# Substitutions in a nanobody directed at mouse FKBP7

The target was the peptidyl-prolyl cis-trans isomerase FKBP7 from Mus musculus.

Target sequence: QGQTKEESTEEVKIEVLHRPENCSKTSRKGDLLNAHYDGYLAKDGSKFYCSRTQDEGHPKWFVLGVGHVIKGLDIAMMDMCPGEKRKVIIPPSFAYGKEGYAEGKIPPNATLMFEIELYAVTKGPRSIETFKQIDTDNDRQLSKAEIELYLQKDFEKDANPRDKSYQKAVLEDIFKKNDHNGDGFISPKEYNVHQHDEL

Starting nanobody (VHH), numbered sequentially along the chain: EVQLVESGGGVVQPGRSLRLSCAASGFTISFYFMHWVRQAPGKGLEWIGNINLEGDTSYNPSLKSLVTISRDDSTNTLYLQMNSLRAEDTAIYYCARSESRRMRDAYWGKGTLVTVSS

The two are predicted to dock like this:
Amino acid sequence: QGQTKEESTEEVKIEVLHRPENCSKTSRKGDLLNAHYDGYLAKDGSKFYCSRTQDEGHPKWFVLGVGHVIKGLDIAMMDMCPGEKRKVIIPPSFAYGKEGYAEGKIPPNATLMFEIELYAVTKGPRSIETFKQIDTDNDRQLSKAEIELYLQKDFEKDANPRDKSYQKAVLEDIFKKNDHNGDGFISPKEYNVHQHDEL
Amino acid sequence: EVQLVESGGGVVQPGRSLRLSCAASGFTISFYFMHWVRQAPGKGLEWIGNINLEGDTSYNPSLKSLVTISRDDSTNTLYLQMNSLRAEDTAIYYCARSESRRMRDAYWGKGTLVTVSS
Repeated sequence: QGQTKEESTEEVKIEVLHRPENCSKTSRKGDLLNAHYDGYLAKDGSKFYCSRTQDEGHPKWFVLGVGHVIKGLDIAMMDMCPGEKRKVIIPPSFAYGKEGYAEGKIPPNATLMFEIELYAVTKGPRSIETFKQIDTDNDRQLSKAEIELYLQKDFEKDANPRDKSYQKAVLEDIFKKNDHNGDGFISPKEYNVHQHDEL
Repeated sequence: EVQLVESGGGVVQPGRSLRLSCAASGFTISFYFMHWVRQAPGKGLEWIGNINLEGDTSYNPSLKSLVTISRDDSTNTLYLQMNSLRAEDTAIYYCARSESRRMRDAYWGKGTLVTVSS
């Protein structure tokens, strides 16, 4: 029987526009990424999404490879350096498929093009399940207490014994910069933490 | 460095066909809108058509039956097939790259001259 490739052979295409020479680590599944991305329809180049005009211009935070973004973006941002820029073409099977996404102005069967700029790669939650459990209302926002617990866990792996004062300062700075409506919550997409463990 | 180099121009008799090539380097043509534009002597620019990121083509309605645009991703080359050439098809033919179907910020090649003459 002439069994063609049963799954569509459509794939995410990537053009690296810029990659920094000094790349100390690259993104992997489970990492917490900080990125800007702009989305365009491949058919006519019209822009349907601009991260820079949302959330007061803050780059988006999300965990790579867990469905915080469409599958095509999860694929496109693997092995990506902080400071790297990419242009990517995402077929509908890795985006919004036959149904499209009317609220986002994406028609059925749309191929998407994204321009991506990665700002940071941070060690993500030890468990994707733990992150999802913390975000109990499924809006992908974390309270100050939830972020504090995550940071405290990450800092406990730090060999620097003076990090308690540093940890508190980092948490306060994150909320000062990112909790713009003062309600004690930060979206994971807006979370921007300088985290450096030795790895 | 981005470069677009057109070739295949020359003198051709009316009624004949001609295929122009545009060799691209420094970028991957399938990630951009690629256009053909021409300029006849003493005239303004005339858009011929383009090919989008999905490989779909669009044409100037007045030229639609006479031209075909294609690309070969393996050689990073854009093509323009022109048929039933007439004297008014004499022009400098340019390929161009843009981020959308509009040519507002297009990057242009240097062009190739096609002369249709007996």

All structures and effects on binding described here were computed predictions, not measurements.

## CDR2 and CDR3 at the target loops

As a variant of the starting nanobody, which served as the first reference, N52Q was predicted to be about as effective a binder. Binder N52 in CDR2 had rested against target K43 and hydrogen-bonded to its backbone, whereas the longer glutamine only grazed K43. That hydrogen bond therefore appeared dispensable. The reference was kept.

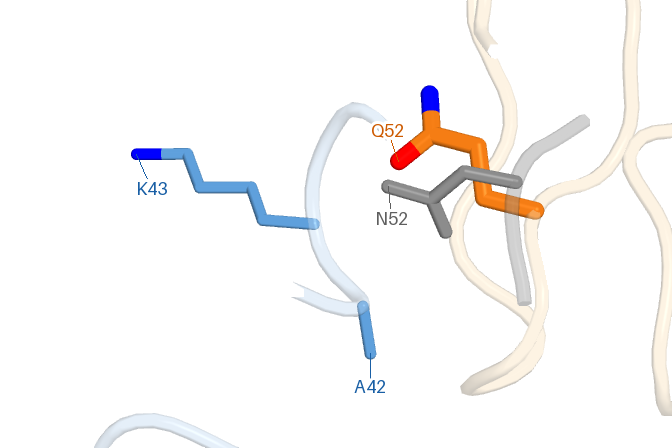
N52Q beside target A42 and K43, with the old side chain in gray, the new one in orange and target residues in blue. Throughout, dashed lines are the polar contacts of just the one model drawn; some don't hold up in repeat predictions, and the text doesn't count them.

With N52E+R101N, the nanobody was expected to bind much like the reference, which stayed in place. Binder E52 traded the backbone hydrogen bond for a salt bridge with target K43, and binder D56 also paired with that lysine. In CDR3, N101 kept the arginine's contacts with target D44. The added charge pairing brought no net gain in this combination.

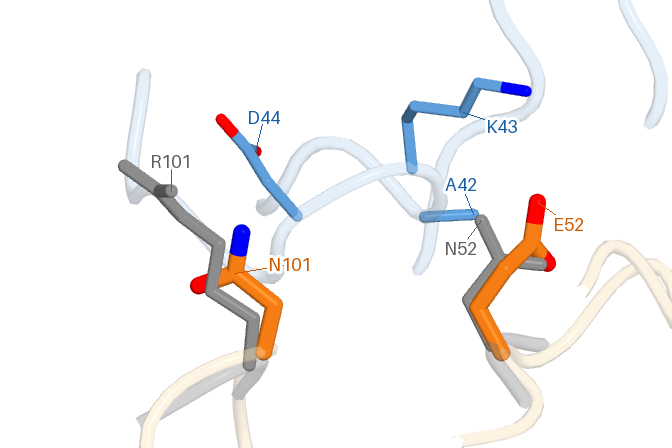
N52E+R101N near target A42, K43 and D44.

For this binder, E54T+S100Y hindered predicted binding and was not retained. Threonine at binder position 54 still lay against target T111 but lacked the glutamate's hydrogen bond. Binder S100 had fitted against target G45, while the much larger tyrosine found no steady contact. Either loss could have been responsible.

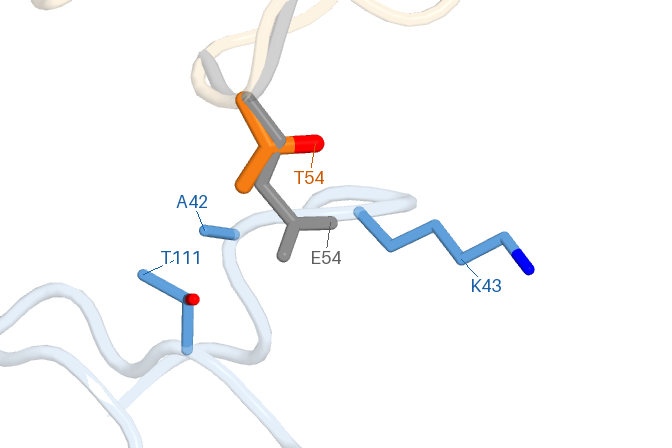
E54T with target A42, K43 and T111.

## CDR1 on the strands and the neighboring loop contacts

F31M made modelled binding weaker and was discarded. Binder F31 in CDR1 had covered a strand surface formed by target K13, I14, E15, K87, V88 and I89. Methionine gained a backbone hydrogen bond to K87 but no longer reached I14, and binder N52 lost its bond to target K43. A flexible chain probably covered this broad patch less well than a flat aromatic ring.

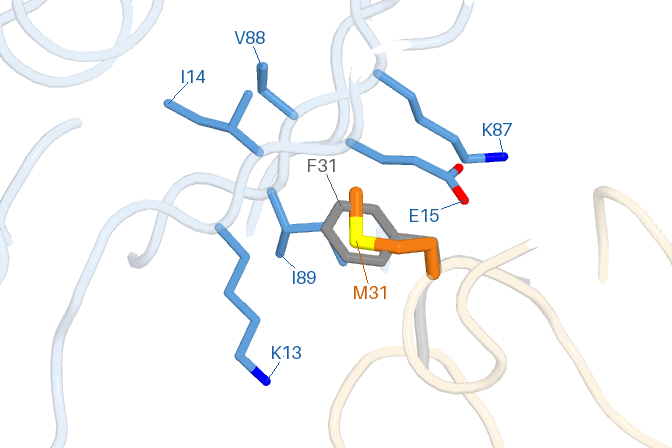
F31M among target K13, I14, E15, K87, V88 and I89.

After T28Y+E54S, the binder was predicted to hold the target far more loosely than the reference did, and the pair was dropped. In the reference, the backbone of binder T28 hydrogen-bonded to target E15, and binder E54 bonded to target T111. The new design could not be placed reliably, so its contacts could not show which substitution did the harm.

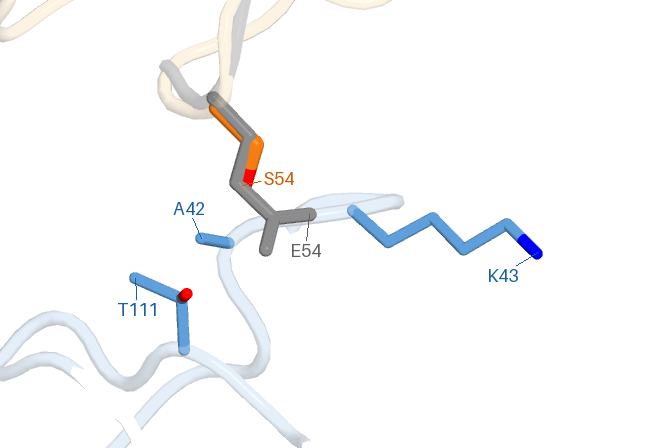
E54S near target A42, K43 and T111, with the old binder laid onto the new pose.

As a variant of the reference, E54W+R101N was computed to be a far weaker binder and was set aside. It put a bulky indole where binder E54 had met target T111 and shortened the binder residue facing target D44. The resulting pose was too uncertain to interpret, and this design alone could not apportion the loss.

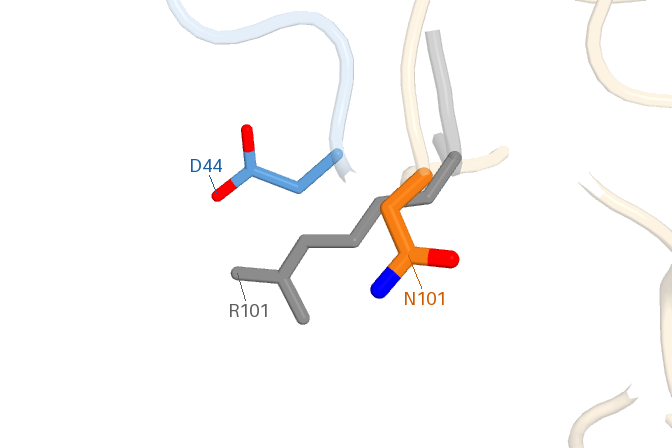
R101N beside target D44.

With T28N, the nanobody was predicted to bind about as well as the reference, which was kept. The hydrogen bond to target E15 survived, as was plausible for one made by the binder's backbone. Elsewhere, binder E54 gained a backbone hydrogen bond to target K5 and binder S70 met target Q3. However, binder R71 approached the like-charged K5, and binder R101 lost its packing against target D44.

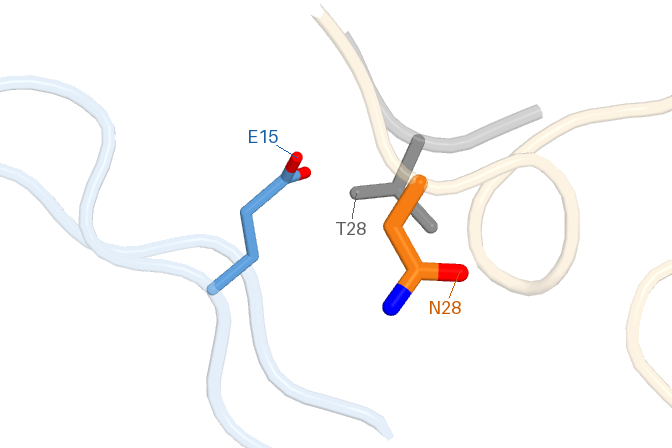
T28N beside target E15.

For this binder, F27H slightly hindered computed binding and was not adopted. Both phenylalanine and histidine at this CDR1 position made only glancing contact with target E15, so the contacts did not explain the difference.

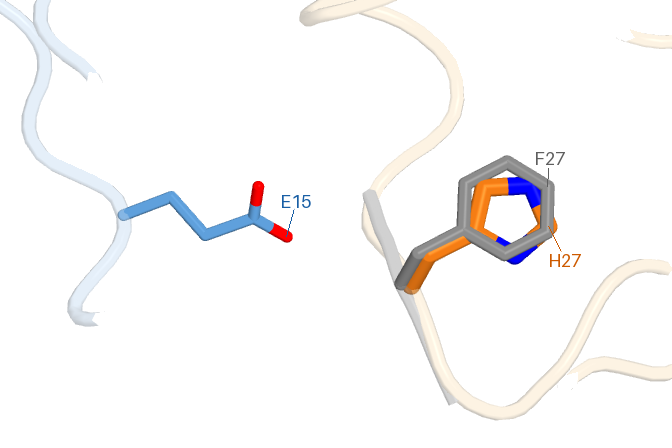
F27H beside target E15.

## Around target K43, D44, G45 and T111

S100T made predicted binding essentially no different, leaving the reference unchanged. Like serine, threonine at this CDR3 position sat against target G45, although binder N52 lost its hydrogen bond to the target K43 backbone. The site seemed to have room for an extra methyl group without rewarding it.

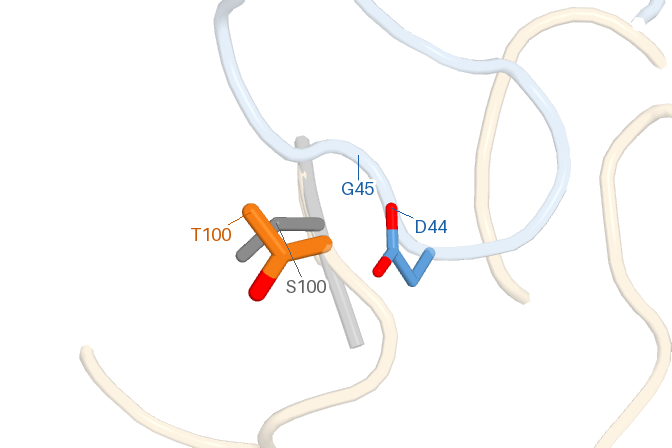
S100T near target D44 and G45.

After N52W+S100Y, the binder was expected to hold the target far more loosely than the reference did, and neither substitution was kept. Small polar side chains that had met target K43 and G45 both became large aromatics, and no dependable binding mode emerged. Crowding along this target loop was a possible cause.

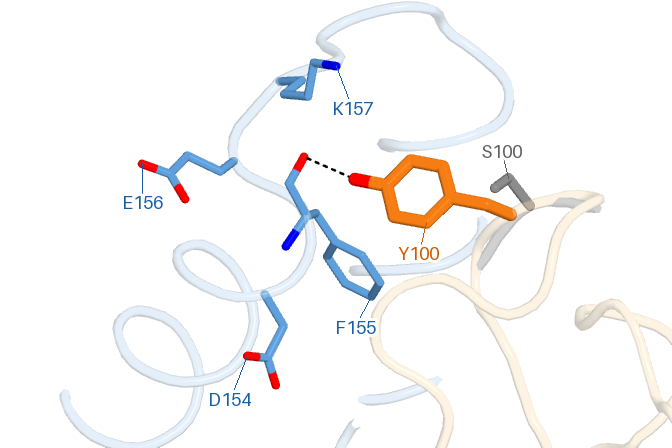
S100Y near target D154, F155, E156 and K157, with the old binder laid onto the new pose.

As a single variant of the reference, E54W was a far weaker binder in the prediction and was rejected. The glutamate had lain against target T111 and hydrogen-bonded to it, whereas the tryptophan design had no trustworthy placement, perhaps because the ring was too large for the site. E54W alone was thus sufficient to account for the earlier result with E54W+R101N.

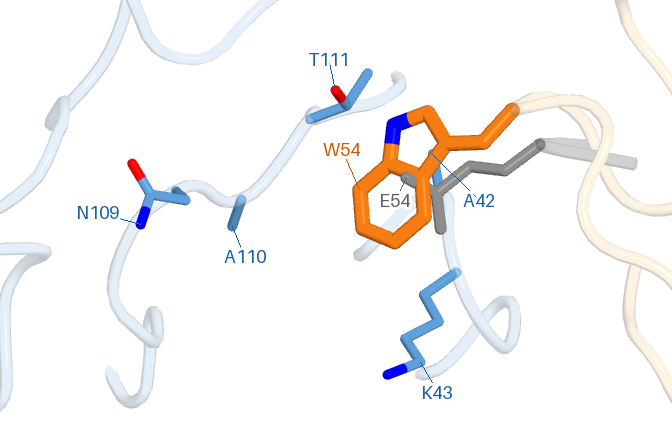
E54W with target A42, K43, N109, A110 and T111.

With R101N alone, the nanobody was predicted to bind more tightly, and this design became the reference. Binder N101 lay against target D44 and kept the same hydrogen bond between the two backbones, so the contacts did not explain the gain. Because N52E+R101N had been neutral, N52E may have offset the benefit in that pair.

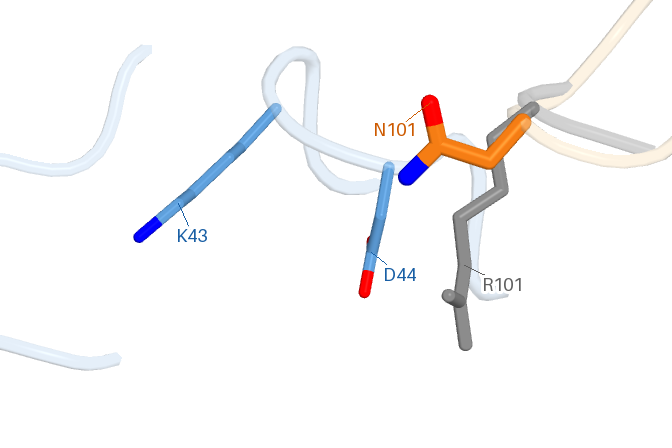
R101N near target K43 and D44.

## The nonpolar patch and its border

For this binder, L53A+N101Q hindered modelled binding and was not carried forward. Binder L53 in CDR2 had nestled against target A42 and M113, while alanine only brushed target I89 and M113. Binder Q101 preserved the contacts with target D44. Binder T28 and F31 lost hydrogen bonds to target E15 and K87, and binder N52 lost its packing with target K43, although binder Y32 and E54 gained contacts with target E15 and A42. Reduced nonpolar burial at position 53 was a plausible cause, but neither substitution was tested alone.

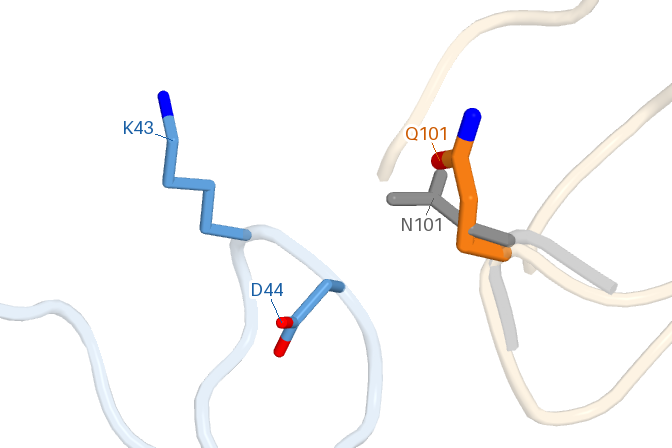
N101Q near target K43 and D44.

F31K made predicted binding far weaker and was discarded. The binder's phenylalanine had spanned target K13 to E15 and K87 to I89, with a backbone hydrogen bond to K87, but the lysine design could not be positioned with confidence. Together with F31M, this suggested a need for the ring, and a positive charge between two target lysines probably added to the penalty.

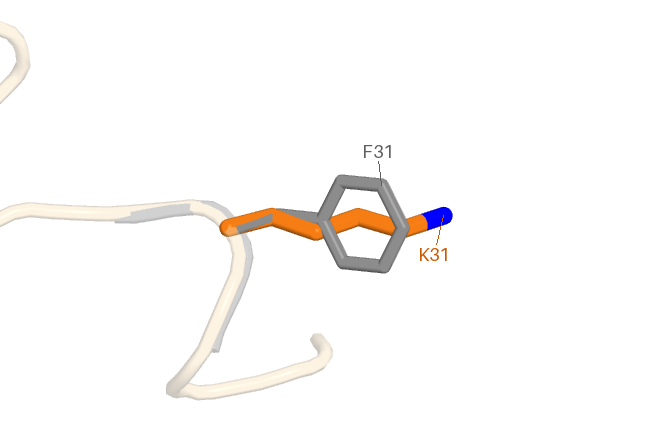
F31K with the old binder laid onto the new pose and no target residue near enough to draw.

After N52W, the binder was computed to hold the target far more loosely than the reference did, and the substitution was dropped. The asparagine's contacts with target K43 gave way to an unreliable pose. Since glutamine had lost the same hydrogen bond at no evident cost, the bulk of tryptophan was the likelier problem.

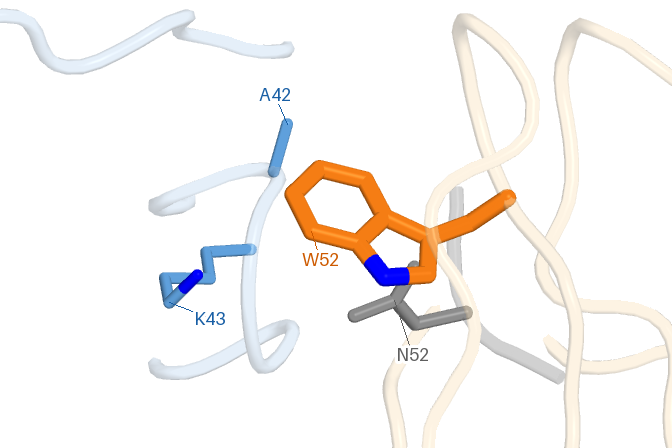
N52W beside target A42 and K43.

As a variant of the reference, L53R was predicted to be a far weaker binder and was not retained. Arginine still reached target A42 and M113 but brought its charge close to target K87. Binder T28 and F31 lost their hydrogen bonds to target E15 and K87, while binder Y32 gained one to E15. Repulsion and the cost of placing a charge on a nonpolar surface probably outweighed the preserved packing.

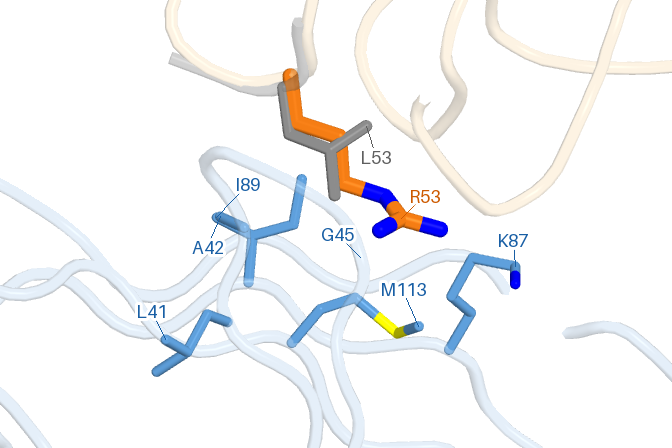
L53R among target L41, A42, G45, K87, I89 and M113.

## The polar rim

With S30E, the nanobody was expected to bind slightly more tightly, and the design, now S30E+R101N, became the reference. Binder S30 in CDR1 had scarcely reached target I89. The longer glutamate lay along target K13 and formed a salt bridge with it, which likely supplied the small gain.

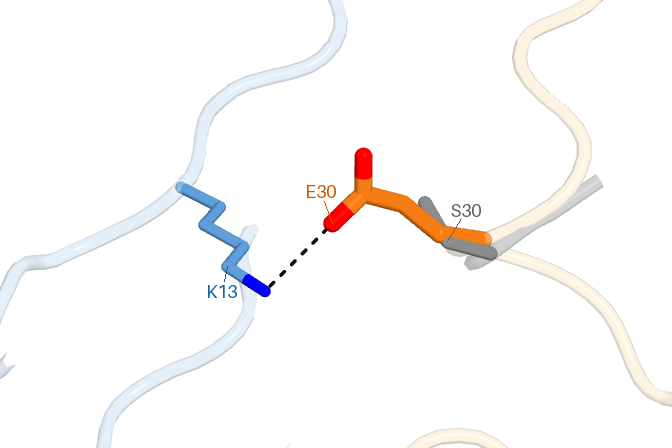
S30E beside target K13.

For this binder, E99Y hindered predicted binding and was set aside. Binder E99 in CDR3 had formed a salt bridge with target K87 despite lying near the like-charged target E115. Tyrosine removed both interactions and only skimmed target G45 and K87, suggesting that the attraction had been worth more than the repulsion cost.

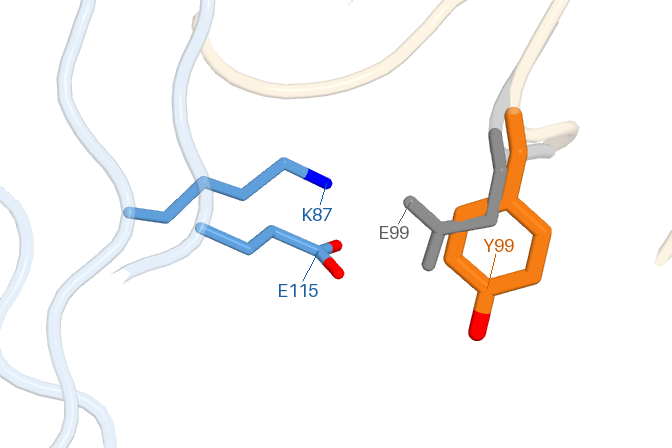
E99Y near target K87 and E115.

E54I+D56E made modelled binding slightly stronger, and both substitutions were carried forward. Binder I54 stayed against target T111 without the glutamate's hydrogen bond, so that bond was evidently not essential. Binder E56 lightly touched target K43, whereas the shorter aspartate had made no stable contact. Nonpolar packing or the longer acidic side chain could have helped, but their effects were not separated.

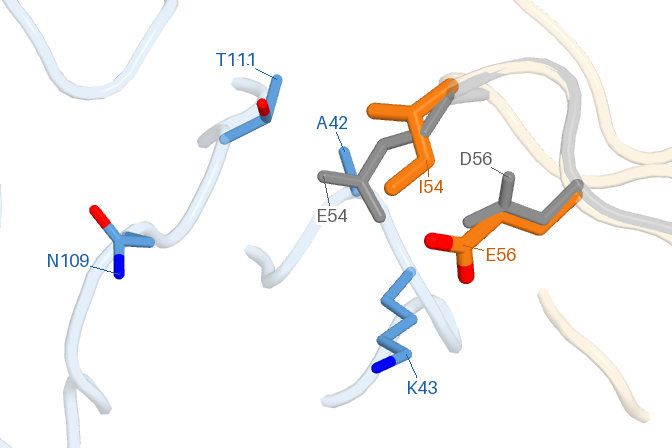
E54I+D56E with target A42, K43, N109 and T111.

## The interface as a whole

The best design overall was S30E+E54I+D56E+R101N. It was predicted to bind far better than the starting nanobody, with a confidently modelled interface.

Final sequence: EVQLVESGGGVVQPGRSLRLSCAASGFTIEFYFMHWVRQAPGKGLEWIGNINLIGETSYNPSLKSLVTISRDDSTNTLYLQMNSLRAEDTAIYYCARSESNRMRDAYWGKGTLVTVSS

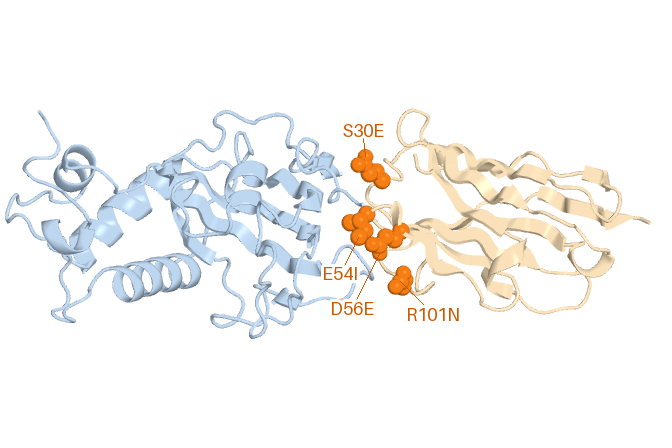
The whole final complex, with the target in pale blue, the binder in pale orange and side chains that differ from the start as orange spheres.

The predictions favored a nonpolar center, with an aromatic ring at binder position 31 covering the target strands around I14 and I89, and leucine at binder position 53 against target A42 and M113. Around it they favored acidic side chains, with binder E30 paired to target K13 and binder E99 to target K87. Binder T28 hydrogen-bonded to target E15. Binder Y32 lay against target K87 and binder F33 against target K43 to G45, but neither aromatic was varied.

Along the target loops, the predictions favored modest size: asparagine or glutamine at binder position 52, serine or threonine at 100, and asparagine over arginine at 101. Isoleucine at binder position 54 suited target T111, at least when accompanied by binder E56. The changes to avoid, according to the predictions, were tryptophan at binder positions 52 and 54, positive charge at 31 and 53, and loss of the ring at 31 or the acid at 99. Tyrosine at 28 or 100, alanine at 53, and serine or threonine at 54 appeared only in disfavored pairs, so their individual effects remained uncertain.